Tuning a nanobody against a Chromobacterium DUF86 protein

A tryptophan flanked along its helix by two arginines was the most distinctive residue of this site, on a DUF86 domain-containing protein from Chromobacterium. Every structure and binding effect described here was computed, and nothing was measured.

Target: MPTPAERCQHMLDALQSVLQYTQGANLASYLANGMLQDSCCYQFVILGEAAKDLARLAAPQISQYAPGLVQQLSHANKLRCKLVHDYHQLDQRMIWNTIRGDAPALLQDLAQLRPYL

Starting nanobody: QVQLVESGGGLVQVGGSLRLSCVVSGSVPLGYMIGWYRQAPGKRREMVADIDFGGDTEYAGSVKGRFTISRDNAKKTSYLQMNNVKPEDTGVYYCRLYTIDDYWGQGTQVTVSS

A model of the two together, with the target as the first chain:
């Protein structure tokens, strides 16, 4: 049912949500806000599931037009796995790094891929 | 391919100061966050300080006001300035990158003598 373009849009929406949710936050305020943490983690579960599907469905387009996405999609799925399987030892500092360090670049790379899906 | 190497550990007297360094090498994302952790004998490894790429910091309550984390992005290096050290600061100090692959250094020993 989901097309590569739909999976890509699911990823874009999740990334835009976490960037919006954390607007105005800093590391200290993020670590102190359990509801914000939960909201971002839920979006990263969505992101990782969509990343797994996109990597499978659009491998040729990724290889040709956005080869850097191969590793980014793998990392997004790995994050989903940690969120689902290791929730007792979930490290919110790693989530914060993903939001501020990785998410903007991933958003840009997905936007670059989108026209070819 | 990512390696973290701590240095600057050693013996320091109570109330003294010591500066630790963590050099990051390899293919590292530009927006990475660095943390310092420590492990005392018989205890779990605990967070000491964090610094994100933009310079925002967080400290464990036990070191706040005494330790300062900083970074030099051009040198891919983080520093932990330890002032007014106490016996409970004794342990192996590790640096960490908060990437999804979760890289750790090998550690540097800090021993606070009474």
């Amino acid at each position: 049912m989901p097309t590569p373009a739909e999976r890509c849009q699911h990823m874009l929406d999740a990334l835009q949500s976490v960037l919006q949710y954390t607007q105005g936050a800093n590391l200290a305020s993020y670590l102190a806000n359990g509801m914000l943490q939960d909201s971002c983690c839920y979006q990263f579960v969505i992101l990782g599931e969509a990343a797994k599907d996109l990597a499978r469905l659009a491998a040729p387009q990724i290889s040709q037009y956005a080869p850097g996405l191969v590793q980014q999609l793998s990392h997004a799925n790995k994050l989903r796995c940690k969120l689902v399987h290791d929730y007792h030892q979930l490290d919110q500092r790693m989530i914060w790094n993903t939001i501020r360090g990785d998410a903007p670049a991933l958003l840009q790379d997905l936007a670059q891929l989108r026209p070819y899906l | 391919q990512v390696q973290l190497v701590e240095s600057g550990g050693g013996l320091v007297q109570v109330g003294g100061s010591l500066r630790l360094s963590c050099v990051v090498s390899g293919s590292v994302p530009l927006g990475y966050m660095i943390g310092w952790y420590r492990q005392a004998p018989g205890k779990r490894r605990e967070m000491v300080a964090d610094i994100d790429f933009g310079g925002d910091t967080e400290y464990a309550g036990s070191v706040k006001g005494r330790f300062t984390i900083s970074r030099d992005n051009a040198k891919k290096t983080s520093y932990l300035q330890m002032n007014n050290v106490k016996p409970e600061d004794t342990g192996v100090y590790y640096c960490r990158l908060y990437t999804i692959d979760d890289y750790w250094g090998q550690g540097t020993q800090v021993t606070v003598s009474s």

Numbering is sequential along each chain, with no antibody scheme. At the start, the binder's Asp52 hydrogen-bonded to that tryptophan, target Trp96. Binder Asp50, Arg96 and Asp101 formed salt bridges with target Arg93, Asp91 and Lys78, respectively, while binder Tyr98 and Ile100 supplied CDR3 packing. All mutations were in the binder, and each variant was compared with the baseline, the best design up to then.

The CDR1 mutation p.Gly31Asn came out ahead in the prediction and became the baseline. Glycine had only grazed target Asn97 and Gly101, whereas asparagine packed against Gly101. A target glycine leaves its backbone accessible, which probably gave the added side chain somewhere to rest.

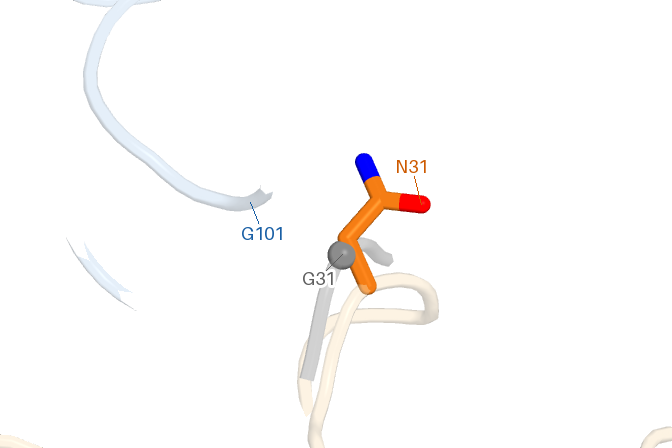
p.Gly31Asn beside target Gly101, with the old side chain gray, the new one orange and target residues blue. In every panel, a dashed line is a polar contact in that particular model; a bond that most other predictions lack is treated as absent in the text.

Next, p.Asp52Glu/p.Thr99Gln/p.Asp102Ser was predicted to bind more weakly. Binder Asp52 had held target Trp96, Thr99 had brushed target Met94 and Asn97, and binder Asp102 had lacked a steady partner. The variant could not be placed reliably, so the cause stayed unclear.

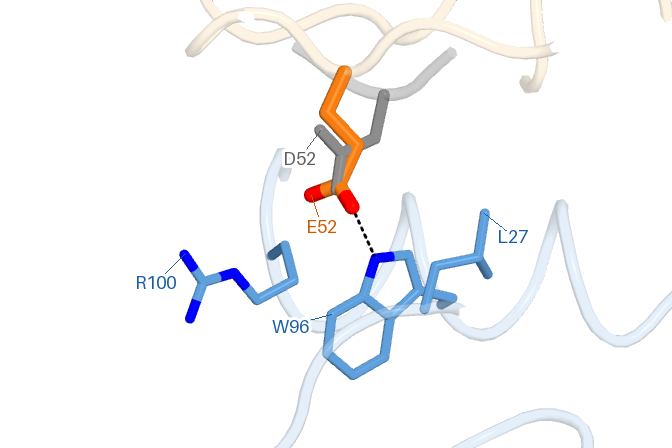
p.Asp52Glu with target Leu27, Trp96 and Arg100.

The combination p.Tyr32His/p.Asp56Tyr/p.Arg96Tyr was expected to hurt. Binder Tyr32 and Asp56 had been marginal contacts, but binder Arg96 had paired with target Asp91. Tyrosine cannot replace that positive charge, a plausible cost, although no dependable pose emerged to show it.

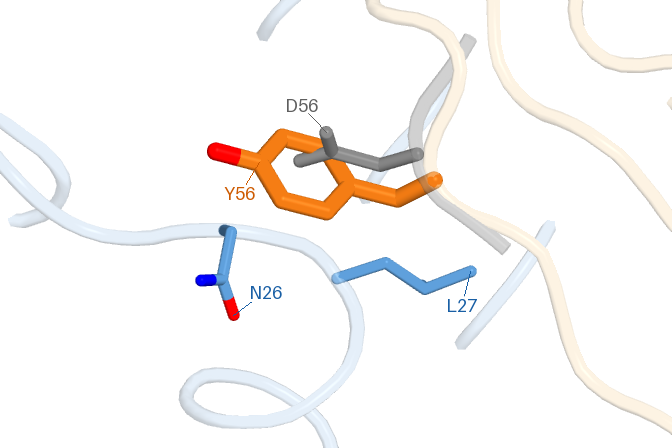
p.Asp56Tyr with target Asn26 and Leu27.

With p.Asp52Tyr/p.Tyr98His/p.Ile100Phe, the design fell far behind in the prediction. It altered the partner of target Trp96, the ring lying on target Arg93 and Met94, and the side chain against target His75, Lys78 and Leu79. With three contact points changed and the binding mode uncertain, none could be singled out.

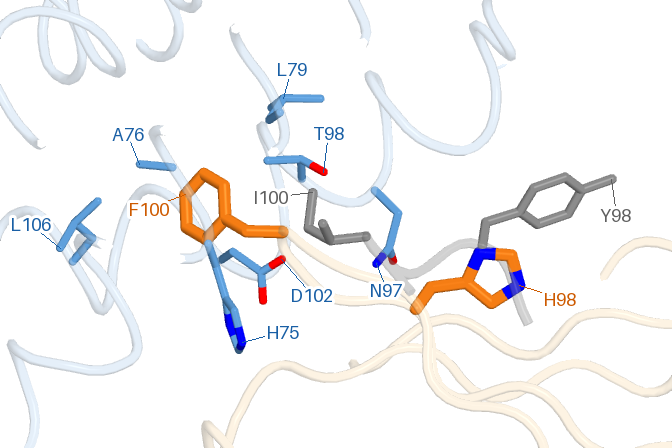
p.Ile100Phe and p.Tyr98His with target residues including His75, Leu79 and Asn97.

The variant p.Asn31Arg/p.Glu58Ile/p.Ile100Glu was predicted to be roughly neutral and was not kept. Binder Arg31 still packed on target Gly101, and Ile58 extended the contact with target Leu27 to Ala28 and Leu31. Binder Glu100 gave up target Leu79 but hydrogen-bonded to His75 and, through a backbone contact, Lys82. Gains and losses may have cancelled.

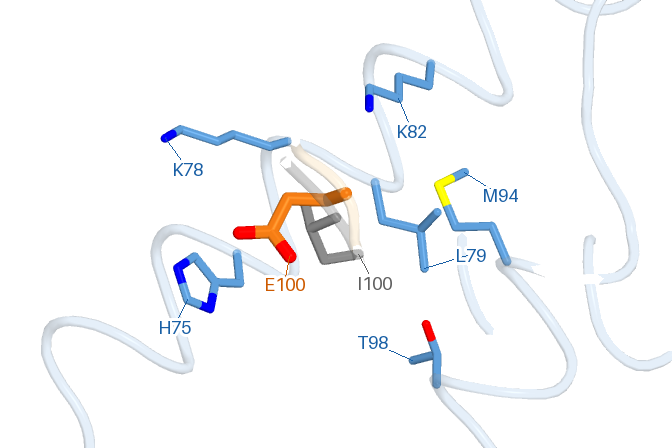
p.Ile100Glu with target residues including His75, Lys78, Leu79 and Lys82.

Much weaker binding was predicted for p.Asp52Leu/p.Thr99Gln/p.Asp101Gln. Leucine's side chain cannot accept a hydrogen bond from target Trp96, and glutamine at 101 lacks the charge that had paired with target Lys78. Either loss might have mattered, but the modelled complex was too uncertain to tell.

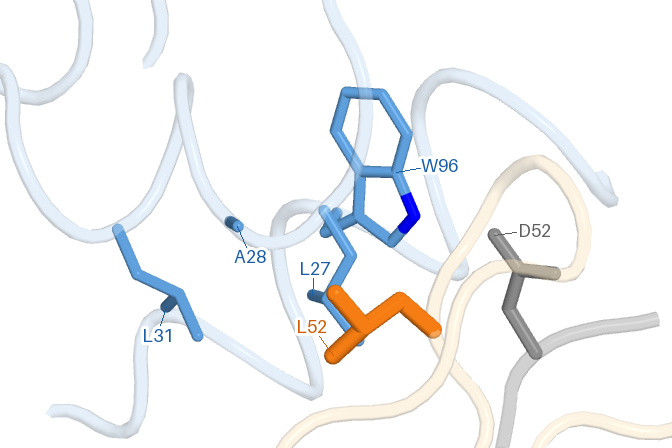
p.Asp52Leu laid onto the earlier design's pose, with target Leu27, Ala28, Leu31 and Trp96.

The set p.Tyr32His/p.Asp52Asn/p.Ile100Ala was predicted to be strongly deleterious. Asparagine can still hydrogen-bond but drops the charge at 52, while alanine removes most of the side chain that had covered target His75, Lys78 and Leu79. Lost packing was a reasonable suspect, with no trustworthy pose to confirm it.

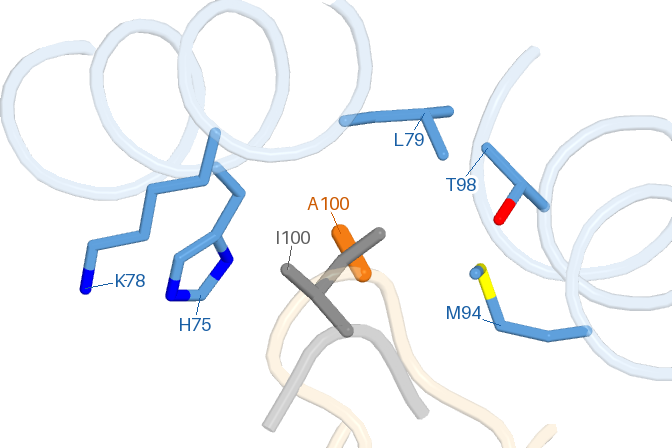
p.Ile100Ala with target residues including His75, Lys78 and Leu79.

The variant p.Asp56Asn/p.Tyr98Phe/p.Asp101Glu came out behind in the prediction. It removed a charge near target Asn26 and Leu27, took the hydroxyl off the ring on target Arg93 and Met94, and lengthened the partner of target Lys78. These conservative changes left no convincing placement, and the old contacts did not explain why.

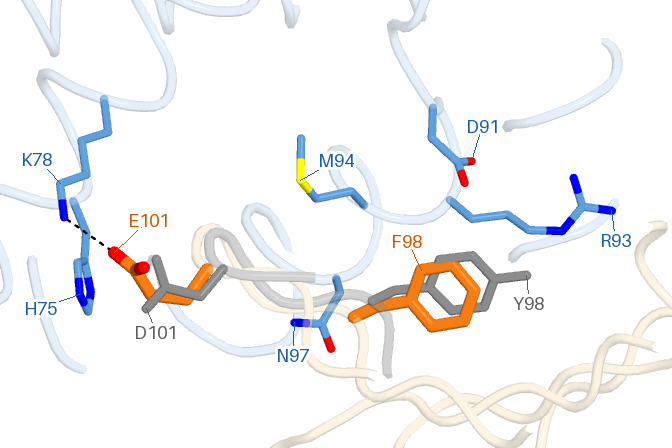
p.Tyr98Phe and p.Asp101Glu with target residues including Lys78, Arg93 and Met94.

For p.Asp52Glu/p.Thr99Gln/p.Ile100Trp, tighter binding was predicted, making it the baseline. Binder Glu52 kept the hydrogen bond to target Trp96, and Gln99 remained peripheral. Binder Trp100 packed against target Leu47, His75, Ala76, Leu79, Thr98, Asp102 and Leu106, with a backbone hydrogen bond to that Asp102. Binder Asp101 switched from target Lys78 to Lys82, and binder Asn31 gained hydrogen bonds to target Asn97 and Asp102.

The large indole seemed to fill a mostly hydrophobic pocket between helices that isoleucine had only bordered. The other two mutations had already appeared in a losing variant, which pointed toward Trp100, though that variant had also carried p.Asp102Ser.

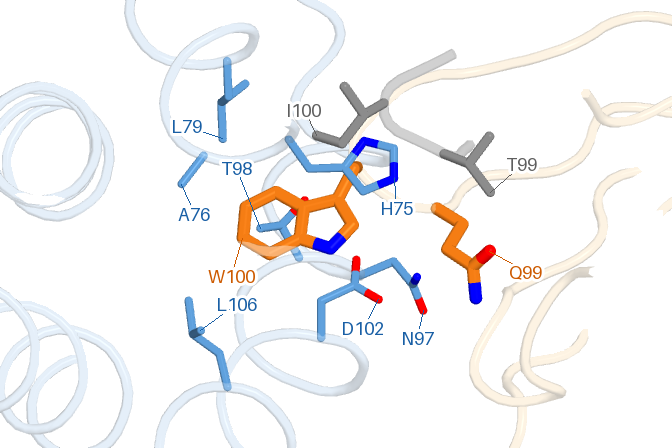
p.Ile100Trp and p.Thr99Gln with target residues including His75, Leu79, Asp102 and Leu106.

A large predicted loss followed p.Asp50His/p.Arg96Trp/p.Tyr98Asp. The mutations removed the charges pairing with target Arg93 and Asp91, along with the ring spanning target Arg93, Met94 and Asn97. No credible pose remained, perhaps because so much of one patch was disrupted together.

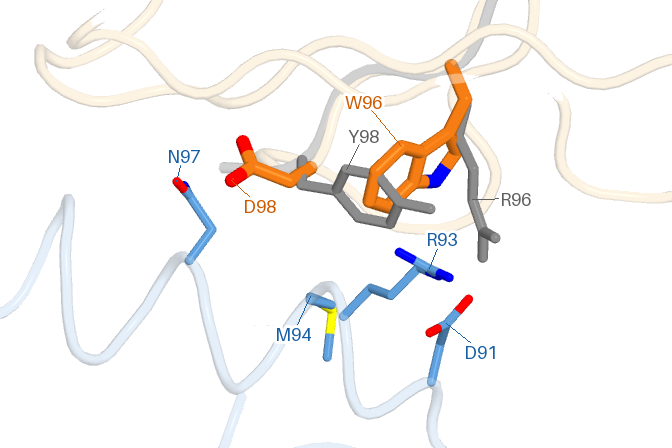
p.Tyr98Asp and p.Arg96Trp laid onto the earlier design's pose, with target Asp91, Arg93, Met94 and Asn97.

On its own, p.Pro29Ser was expected to hurt considerably. Proline in CDR1 had made no lasting contact. Serine hydrogen-bonded to target Asp102 while binder Asn31 lost its bond to that residue, and CDR3 gained some packing on target Asp91 and Phe44. These exchanges did not account for so large a drop.

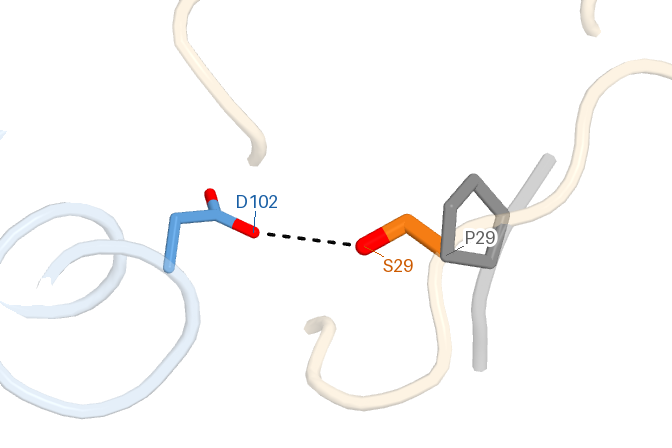
p.Pro29Ser with target Asp102.

The single mutation p.Trp100Tyr was predicted to bind far more weakly. Tryptophan had reached from target His75 to Leu47 and Leu106, whereas the tyrosine variant could not be positioned with confidence. A smaller ring tipped with a hydroxyl presumably suited the pocket poorly, so aromatic character alone seemed insufficient.

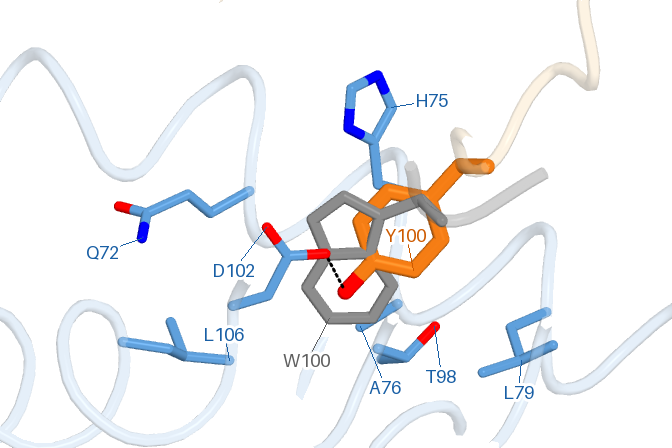
p.Trp100Tyr with target residues including His75, Ala76, Leu79 and Leu106.

The CDR3 set p.Tyr98Ser/p.Gln99Lys/p.Asp101Glu landed far behind in the prediction. Serine removed the ring on target Arg93, Met94 and Asn97, lysine added charge at a marginal contact, and glutamate lengthened the partner of target Lys82. The missing ring was a plausible cause, but the pose was unresolved.

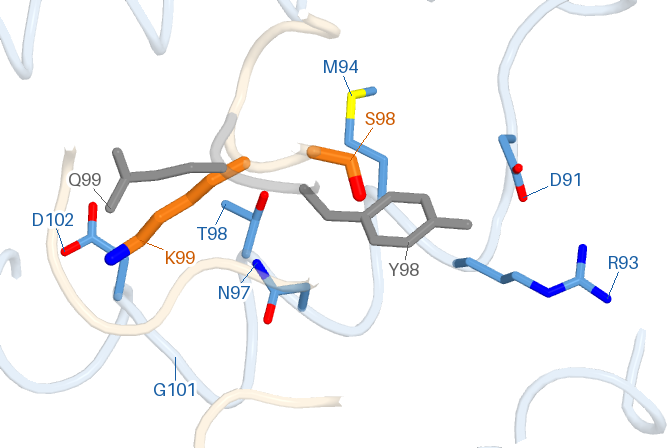
p.Tyr98Ser and p.Gln99Lys with target residues including Arg93, Met94, Asn97 and Asp102.

The combination p.Pro29Ser/p.Glu58Asp/p.Asp102Ser was predicted to be beneficial and was carried forward. Binder Asp58 preserved the salt bridge that Glu58 had by then formed with target Arg93. Binder Asp102 had sat near the like-charged target Asp91, and serine, which just brushed target Met94, may have relieved that repulsion. Ser29 made no steady contact this time, and Asn31 again lost its bond to target Asp102. Both serine mutations had appeared in losing variants, so their effects apparently depended on context.

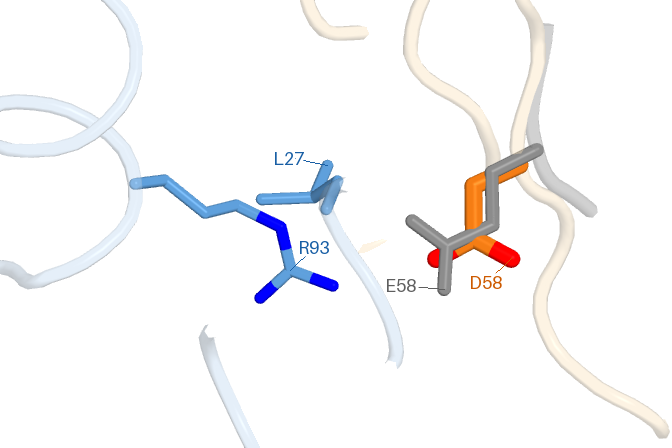
p.Glu58Asp with target Leu27 and Arg93.

Then p.Leu30Ser/p.Met33Ala/p.Gly54Ser came out ahead in the prediction and became the baseline. Position 30 stayed off the interface, Ala33 kept target Asn97 but released Arg93, and Ser54 lightly met target Arg100. Nearby, binder Glu52 packed on Arg100, Asp56 formed a salt bridge with it, and Asp58 packed on target Leu27. Backbone hydrogen bonds from binder Asn31 and Tyr98 to target Asn97 disappeared, as did Glu52's packing on target Trp96. Trimming the methionine may have let CDR2 settle toward Arg100, though no mutation was isolated.

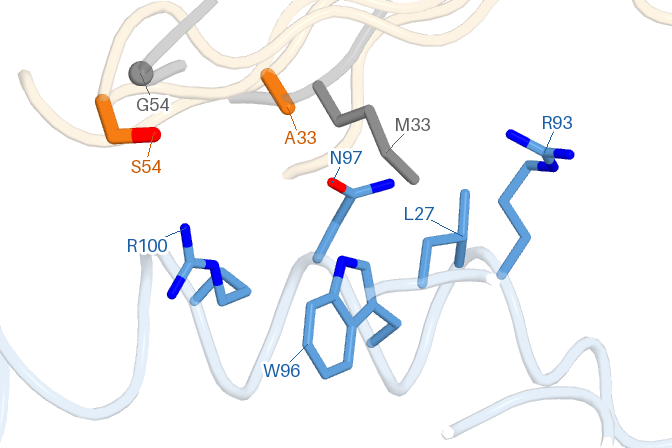
p.Met33Ala and p.Gly54Ser with target residues including Arg93, Asn97 and Arg100.

The variant p.Ile34Met/p.Asp56Asn/p.Gln99Asp was predicted to be highly deleterious. Position 34 had no steady target contact either way. Binder Asn56 lost the salt bridge to target Arg100, and Glu52 also let go of that arginine. The pose shifted, with binder Asp99 making a backbone hydrogen bond to target Asn77 in place of slight contacts with His75 and Asp102. Losing the acidic grip on Arg100 probably contributed.

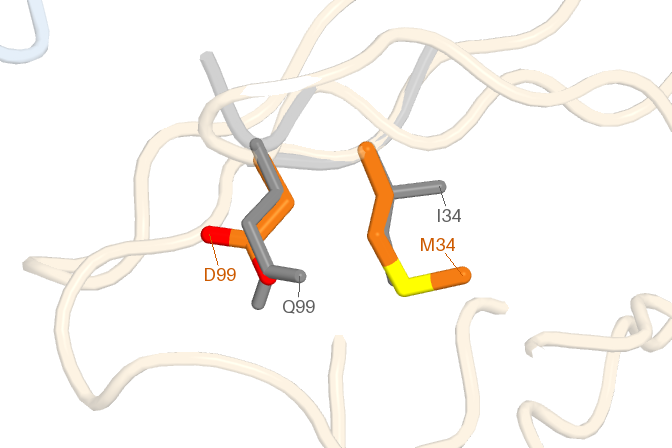
p.Gln99Asp and p.Ile34Met, with the old binder laid onto the new pose and no target residue close enough to draw.

The best design overall was the baseline reached with p.Leu30Ser/p.Met33Ala/p.Gly54Ser. It came out far ahead of the start in the prediction, with a confidently modelled interface.

Final nanobody: QVQLVESGGGLVQVGGSLRLSCVVSGSVSSNYAIGWYRQAPGKRREMVADIEFSGDTDYAGSVKGRFTISRDNAKKTSYLQMNNVKPEDTGVYYCRLYQWDSYWGQGTQVTVSS

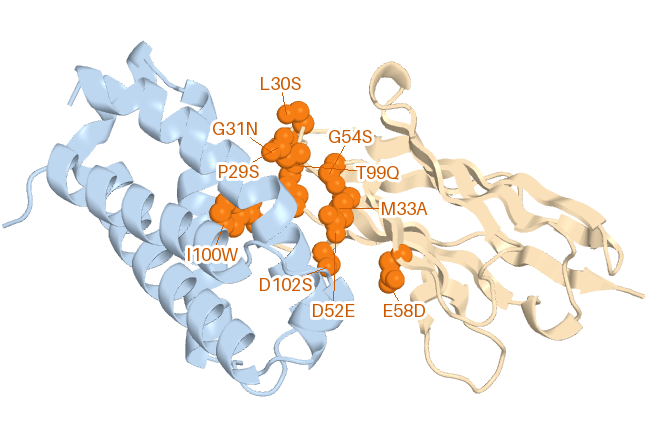
The whole final complex, with the target pale blue, the binder pale orange and side chains that differ from the start as orange spheres.

For this target, the predictions favored tryptophan at binder position 100, filling the pocket lined by target Phe44, Leu47, Ala76, Leu79 and Leu106. They favored acidic CDR2 side chains, with Asp50 and Asp58 on target Arg93, Glu52 and Asp56 on target Arg100, and Glu52 also hydrogen-bonding to target Trp96. In CDR3, binder Arg96 paired with target Asp91, Asp101 with target Lys82, and Tyr98 covered target Arg93, Met94 and Asn97. In CDR1, Asn31 suited target Gly101, and a small residue at 33 was compatible with the best pose.

The clearest thing to avoid was shrinking Trp100 to tyrosine. Variants that replaced binder Tyr98 or Arg96, or removed acidic CDR2 partners of Trp96 and Arg100, were also predicted to bind more weakly, and an acid at binder 102 looked unhelpful near target Asp91. Those lessons came from combined mutations and were correspondingly less certain.